Designing a minibinder against TonB

TonB is a bacterial protein that relays energy from the inner membrane to outer-membrane transporters. The site considered here centers on a short helix, flanked by strands and loops, with both nonpolar and polar side chains exposed.

Target sequence: MLIYIHGIGVFMKKGFIGTIFLCGMLLGCSSSAKNPQPKLLYSPNPAYPYYALANRIEGGVAVRYNVGVDGKISKLWILKSEPQHLFDSAVIAAMAQWRYEANKPTQGLTKTIYFKLQAPSD

Starting binder, 69 residues: SSEEIERLEEELRELSEEFNRLLTENFEEAQAGGENAKEKSREYQYKLGMIYLRYRKADKKLEYLLENQ

In silico complex, binder last:
């Protein structure tokens, strides 16, 4: 199981990558998923990392992932993490526990998980 | 300054490689579960958090040097 982190592109961030690429040609959306997607049956929320909570840091992690025939995530890529590296572990630990319906393997799913503090306006 | 920039770039690369390795292990251990899964998850979160702090410090220093070249 390979988890790809933006870390390899660390030095390239200082160069220039404005655009999220998609290698040019998007086909008309692999993620458009005209096929039925597997139902997500169990998806615990990530724990807020203590350092981030104590320092009131908010952020998010965008991922791409595949679901295997057993309903488990079989491969996961971290596409973007802000702040970099801070929330990755929490997201990985939560998504490792996610379970989808079996026998509907699917590739190229995406999700962005946000970490937000409770608004004080309540 | 050029030599320090190269040193920081190497440090960031090394920290990223270790981070990726530990993240992969964290995912595999959390997915497998087992009787100590919560304790292992806490250990990975601690180790990854320490790498985050080292990474952030080195990255900020590098950013400053590049902007003030």
């Amino acid at each position: 199981m390979l988890i790809y982190i933006h870390g390899i592109g660390v030095f390239m961030k200082k160069g220039f990558i404005g655009t999220i690429f998609l290698c040019g040609m998007l086909l008309g959306c692999s993620s458009s998923a005209k096929n039925p997607q597997p139902k997500l049956l169990y998806s615990p929320n990530p724990a807020y990392p203590y350092y981030a909570l104590a320092n009131r840091i908010e952020g998010g992690v965008a991922v791409r992932y595949n679901v295997g025939v057993d309903g488990k995530i079989s491969k996961l890529w971290i596409l973007k993490s802000e702040p970099q590296h801070l929330f990755d572990s929490a997201v990985i630990a939560a998504m490792a526990q996610w379970r989808y319906e079996a026998n509907k393997p699917t590739q190229g799913l995406t999700k962005t998980i946000y970490f937000k503090l409770q608004a004080p306006s309540d | 300054s050029s030599e320090e920039i190269e040193r920081l770039e190497e440090e960031l690369r090394e920290l990223s490689e270790e981070f990726n390795r530990l993240l992969t292990e964290n995912f595999e251990e959390a997915q497998a579960g087992g009787e100590n899964a919560k304790e292992k998850s806490r250990e990975y979160q601690y180790k990854l958090g320490m790498i985050y702090l080292r990474y952030r410090k080195a990255d900020k220093k590098l950013e400053y040097l590049l902007e003030n070249q």

At the start, binder helix 1 lays F19, L23, F27 and Q31 along the target from H85 to A96, while helix 2 brings Y52, L53, Y55 and R56 to target Y51 and Q84 through L86. All structures and binding changes are computed by a model that rates predicted interfaces, and none is measured. Each variant is built on and compared with the template, the best design so far.

1. S41D+L48A+Y52F improves the modelled interface. All three substitutions lie in helix 2. F52 keeps the tyrosine's packing against target Y51, H85 and L86 without its hydroxyl, A48 only grazes target S89 where leucine packed, and position 41 stays at the fringe of target A93. Binder A30 now packs against that alanine. Less bulk may let the helices settle better, but no single substitution can be credited. This variant becomes the template.

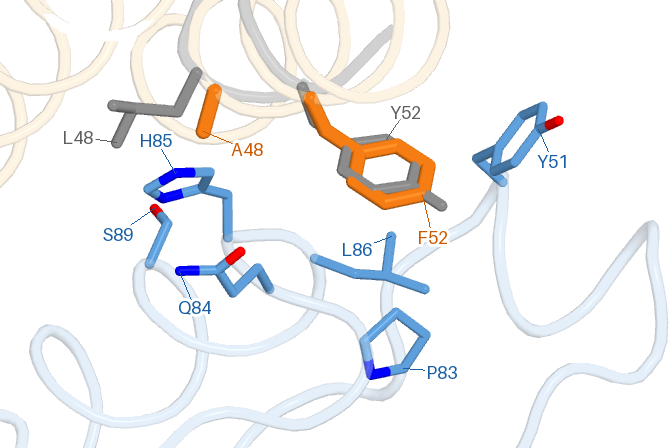
Y52F and L48A near target Y51, H85, L86 and S89, with old side chains gray, new ones orange and target residues blue. Each close-up shows one of several predicted models, with close polar atoms joined by dashes; the discussion ignores those that don't recur across predictions.

2. N26S+F27L+D41N ranks far worse, and the model finds no reliable pose. In the template, helix 1 residue N26 hydrogen-bonds to target S89 and packs against I92, while binder F27 covers target I73, I92 and A96. Shrinking both probably costs more than altering the peripheral D41, although the effects are not separated.

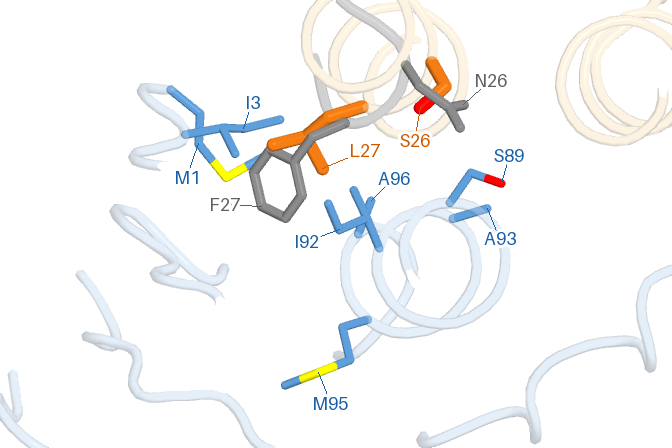
F27L and N26S near target S89, I92, A93 and A96.

3. Y55N leaves the ranking about the same. The helix 2 tyrosine rests on target Q84 and H85, whereas the shorter asparagine reaches only H85. The Q84 contact therefore seems to add little. The template keeps Y55.

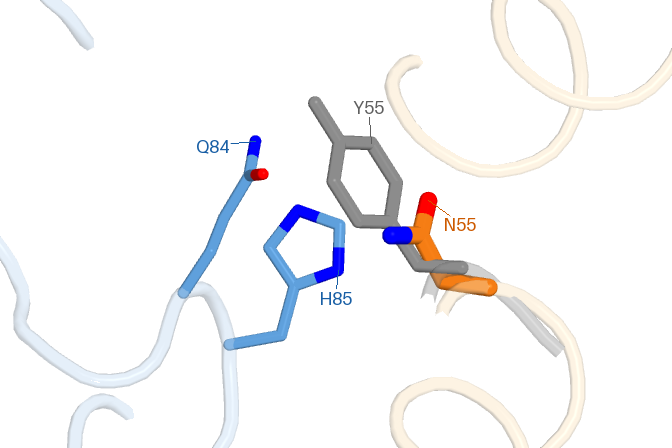
Y55N beside target Q84 and H85.

4. With F27T, the modelled interface deteriorates sharply, and the binder cannot be placed with confidence. Threonine is small, partly polar and branched at the beta carbon, so it probably cannot cover the nonpolar patch of target I73, I92 and A96 as the phenyl ring does.

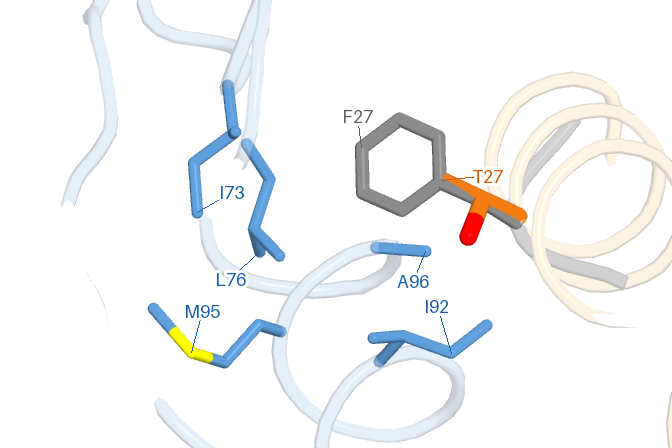
F27T laid onto the template's pose, near target I73, I92 and A96.

5. Q31L+F52Q+L53T is far inferior by the score, with no dependable pose. Binder Q31, in helix 1, packs against target K72 and A96 and hydrogen-bonds to the I73 backbone, while its own backbone bonds to target R99. Leucine cannot make the side-chain bond. The other two substitutions put polar groups where nonpolar ones met target Y51, so any of the three could be responsible.

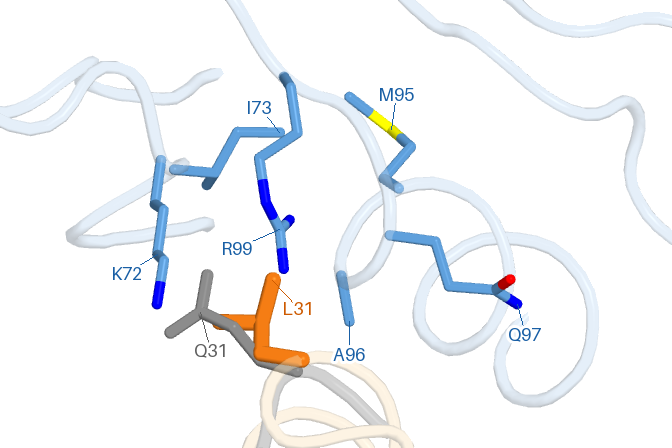
Q31L laid onto the template's pose, near target K72, I73, A96 and R99.

6. Q31V is predicted to bind far worse, and its placement is uncertain. Valine lacks glutamine's reach and the amide that bonds to the backbone of target I73. In this template, that bond plausibly helps hold helix 1 in place.

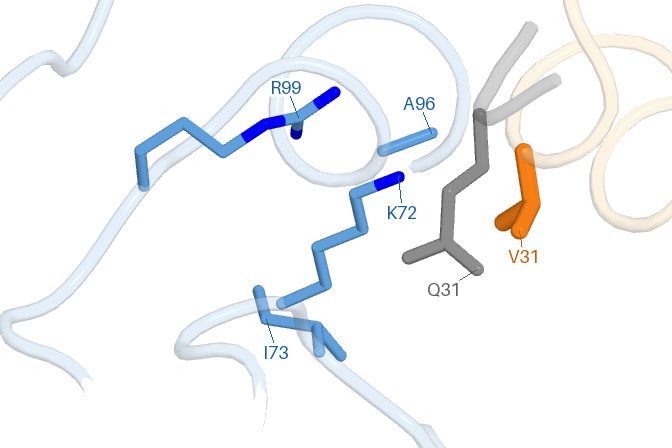
Q31V near target K72, I73, A96 and R99.

7. F19Y ranks about level with the template. The helix 1 ring still lies against target H85 and D88, and it adds a hydrogen bond to the H85 backbone. Elsewhere, binder Q45 gains a bond to the target S89 backbone, but binder A30 and Q31 lose their contacts with target A93 and R99, respectively. Gains and losses may cancel, and the substitution is not kept.

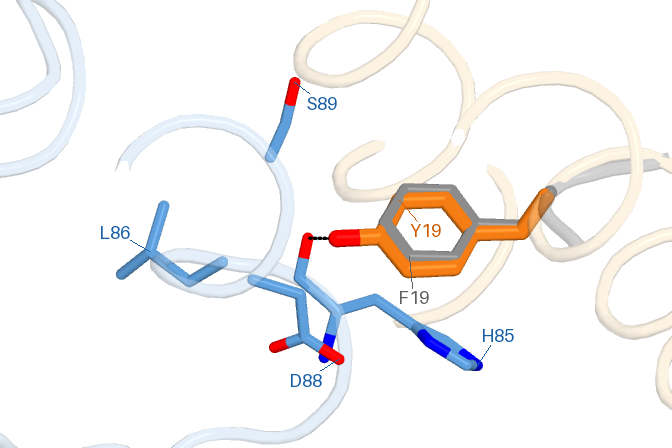
F19Y near target H85, D88 and S89, with the old binder laid onto the new pose.

8. F19L+F52I+R56N ranks far worse and yields no trustworthy pose. The binder gives up two aromatic rings that touch target H85, along with the helix 2 arginine that hydrogen-bonds to target Y51. The smaller replacements may leave this end of the site poorly covered.

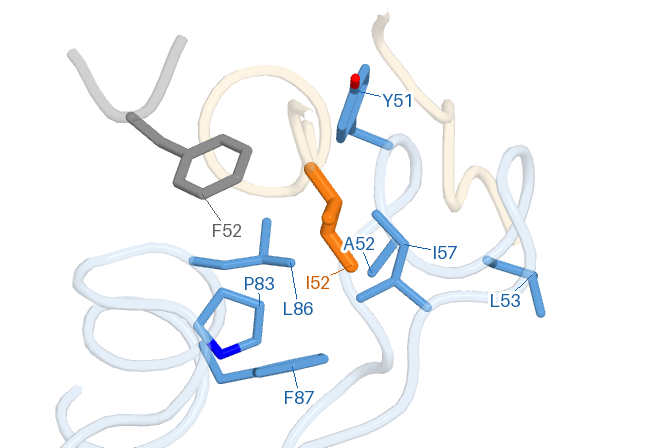
F52I laid onto the template's pose, near target Y51, P83 and L86.

9. Under N26M+F27Y+Q31A, the modelled interface deteriorates greatly. M26 touches target S89 without asparagine's hydrogen bond, and A31 retains none of glutamine's contacts. Y27 still packs against target I92 and A96 and now bonds to the I73 backbone. That bond, with new ones from binder S16 and Q45, apparently fails to offset the losses.

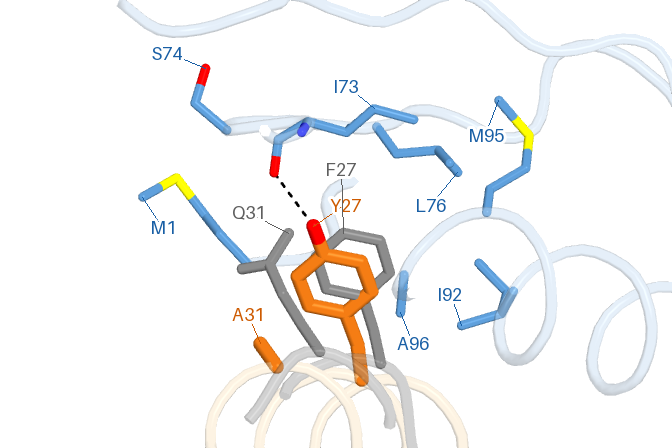
F27Y and Q31A near target I73, I92 and A96.

10. Y44S is far inferior by the score, leaving the pose unresolved. This helix 2 tyrosine only brushes target S89, so its target contacts do not explain the result. Its ring may instead support the binder's own fold.

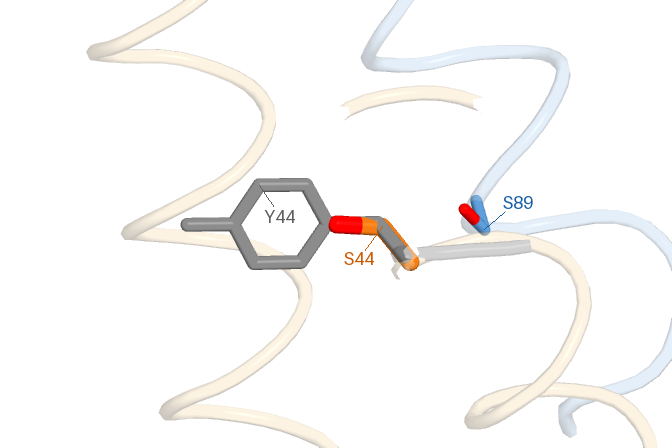
Y44S laid onto the template's pose, near target S89.

11. F52L ranks worse. Leucine keeps contact with target H85 and L86 but misses Y51, which binder L53 also stops touching. In helix 1, N26 loses its bond to target S89 and A30 its packing against target A93. Nonpolar character alone seems insufficient here, probably because a flat ring spans the three target residues better.

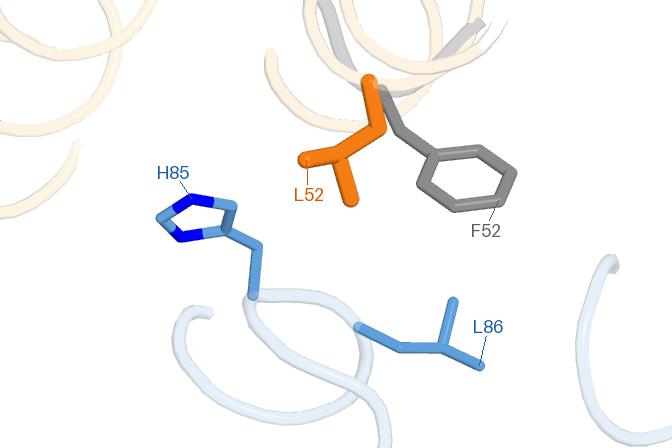
F52L beside target H85 and L86, with the old binder laid onto the new pose.

12. Q31Y is predicted to bind far worse, with no convincing placement. Tyrosine can form hydrogen bonds, but its rigid, bulky ring probably cannot reproduce glutamine's fit between target K72 and A96 or its approach to the I73 backbone.

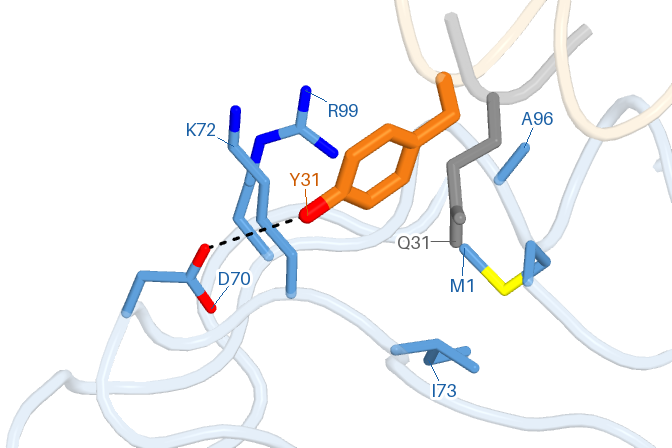
Q31Y near target K72, I73, A96 and R99.

13. F19E is superior by the score. Glutamate preserves the packing against target H85 and D88 and adds a hydrogen bond to the H85 side chain, where tyrosine bonded to the backbone. Binder N26 gains a bond to the target S89 backbone, and binder F27 reaches target M1. These gains appear to outweigh the like charge now close to target D88. This variant becomes the template.

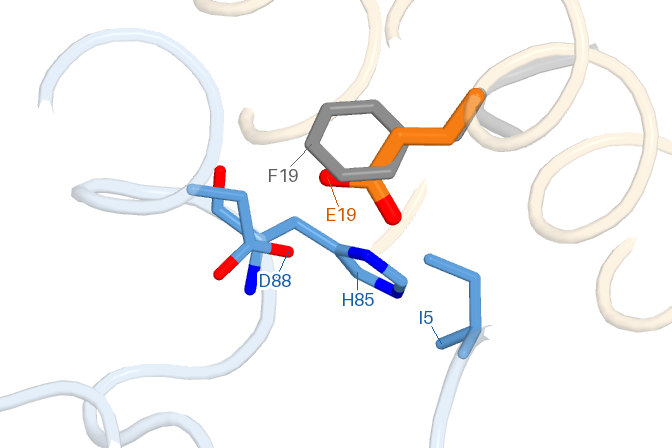
F19E near target I5, H85 and D88.

14. A48L+F52Y+R56M ranks far worse. The first two substitutions restore starting residues, with L48 again against target S89 and Y52 keeping the ring's contacts. M56 loses arginine's bond to target Y51. In helix 1, N26 loses target I92 and the S89 backbone bond, and binder F27 loses target M1. Extra bulk on helix 2 may unseat helix 1, though R56M could also contribute.

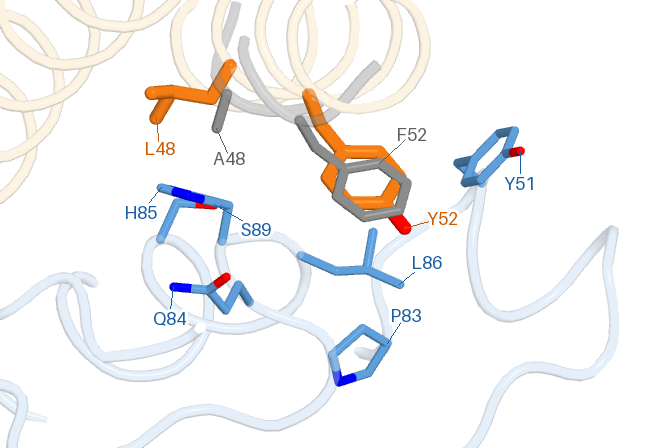
F52Y and A48L near target Y51, H85, L86 and S89.

15. With N26F+F27I+Y44S, the modelled interface deteriorates severely. F26 trades the hydrogen bonds to target S89 for packing against A93, I27 retains only target I92, and S44 makes no lasting contact. Binder Q31 also loses target K72 and R99. Helix 1 seems less well seated, although Y44S alone was already very costly in the earlier template.

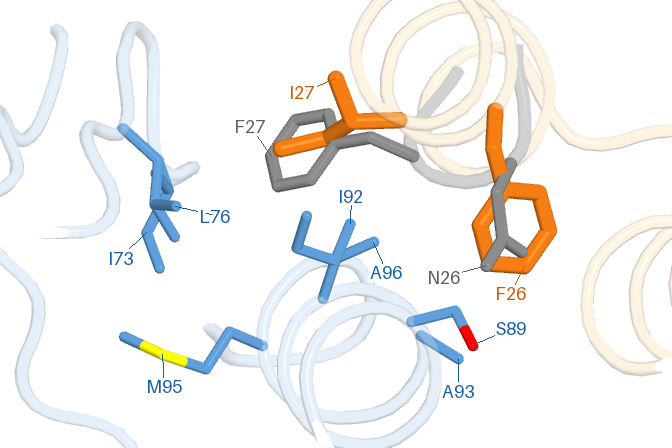
F27I and N26F near target I73, S89, I92, A93 and A96.

16. E19R+N20H+F27L is predicted to bind far worse, and no clear pose emerges. Arginine could in principle pair with target D88, but it replaces the glutamate bonded to H85. Histidine alters the contact with target I5, and leucine removes the ring at position 27. That last loss is a likely contributor, given the F27T result.

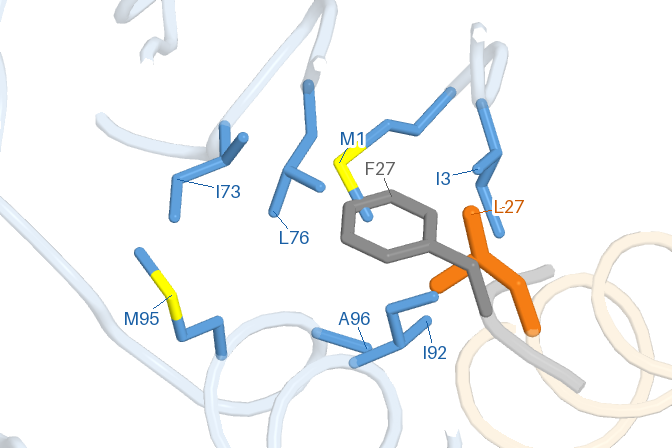
F27L near target M1, I73, I92 and A96.

17. L23F+F27V+Q31F is far inferior by the score and cannot be positioned reliably. Binder L23 sits against target D88, S89 and I92, where phenylalanine may be too large. The variant also removes the F27 ring and the Q31 amide, so it says little about position 23 alone.

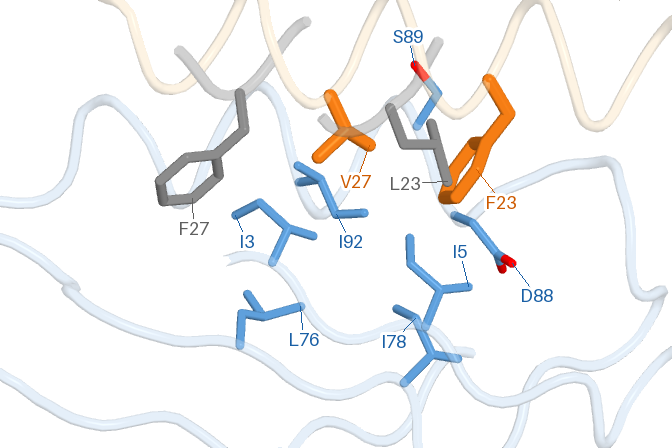
L23F and F27V near target I5, D88, S89 and I92.

18. E19H+N26Q+R56H leaves the modelled interface about as good as before. H19 hydrogen-bonds to target H85 and D88 without the like charge, and Q26 keeps both bonds to target S89. Binder S16 gains a bond to target H85, but H56 no longer reaches target Y51, and Q31 loses target K72 and R99. The changes seem to balance, and the template stands.

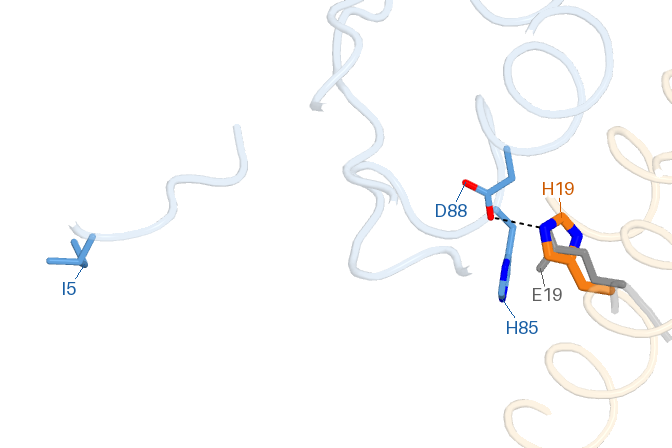
E19H near target I5, H85 and D88.

19. E19H+N26Q+Q31V ranks about the same as the template. H19 bonds to target D88 and Q26 to target S89, while V31 merely skims target I73. The pose shifts, moving binder F27 off target M1 and A96 and onto S74 and K75. Since Q31V alone ranked far worse in the earlier template, the different residues at 19 and 26 and the new pose may compensate for it. The variant is not carried forward.

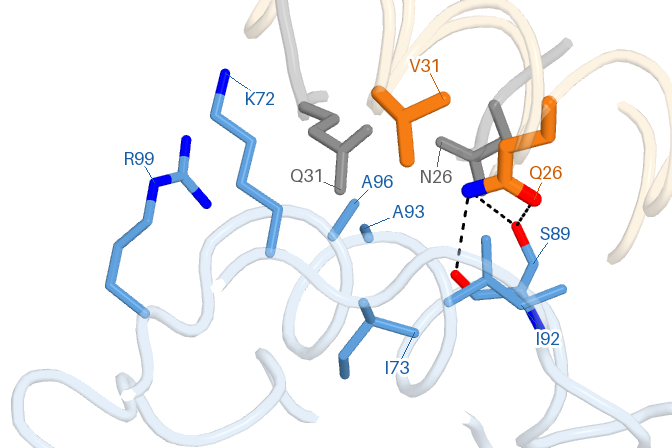
N26Q and Q31V near target I73, S89, I92 and A96.

The best design is variant 13, which carries F19E+S41D+L48A+Y52F relative to the start. It ranks far better than the starting binder, and its interface is predicted with confidence.

Final sequence: SSEEIERLEEELRELSEEENRLLTENFEEAQAGGENAKEKDREYQYKAGMIFLRYRKADKKLEYLLENQ

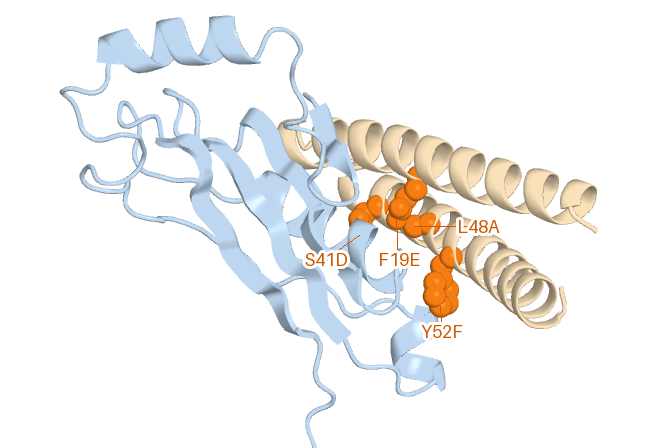
The final complex, with the target pale blue, the binder pale orange and side chains that differ from the start as orange spheres.

On binder helix 1, the predictions favor phenylalanine at 27 over target I73, I92 and A96, surrounded by hydrogen-bonding side chains. Glutamate at 19 suits target H85, asparagine at 26 suits target S89, and glutamine at 31 reaches the target I73 backbone. Histidine at 19 and glutamine at 26 are tolerated in combination. Binder L23 packs centrally but is never varied alone.

On helix 2, the predictions favor phenylalanine at 52 against target Y51, H85 and L86, accompanied by A48 and D41, with Y44 retained despite its slight contact. Position 55 accepts a smaller polar residue. The changes to avoid, by these predictions, are removing the rings at 27, 44 or 52 and replacing Q31 without compensation elsewhere.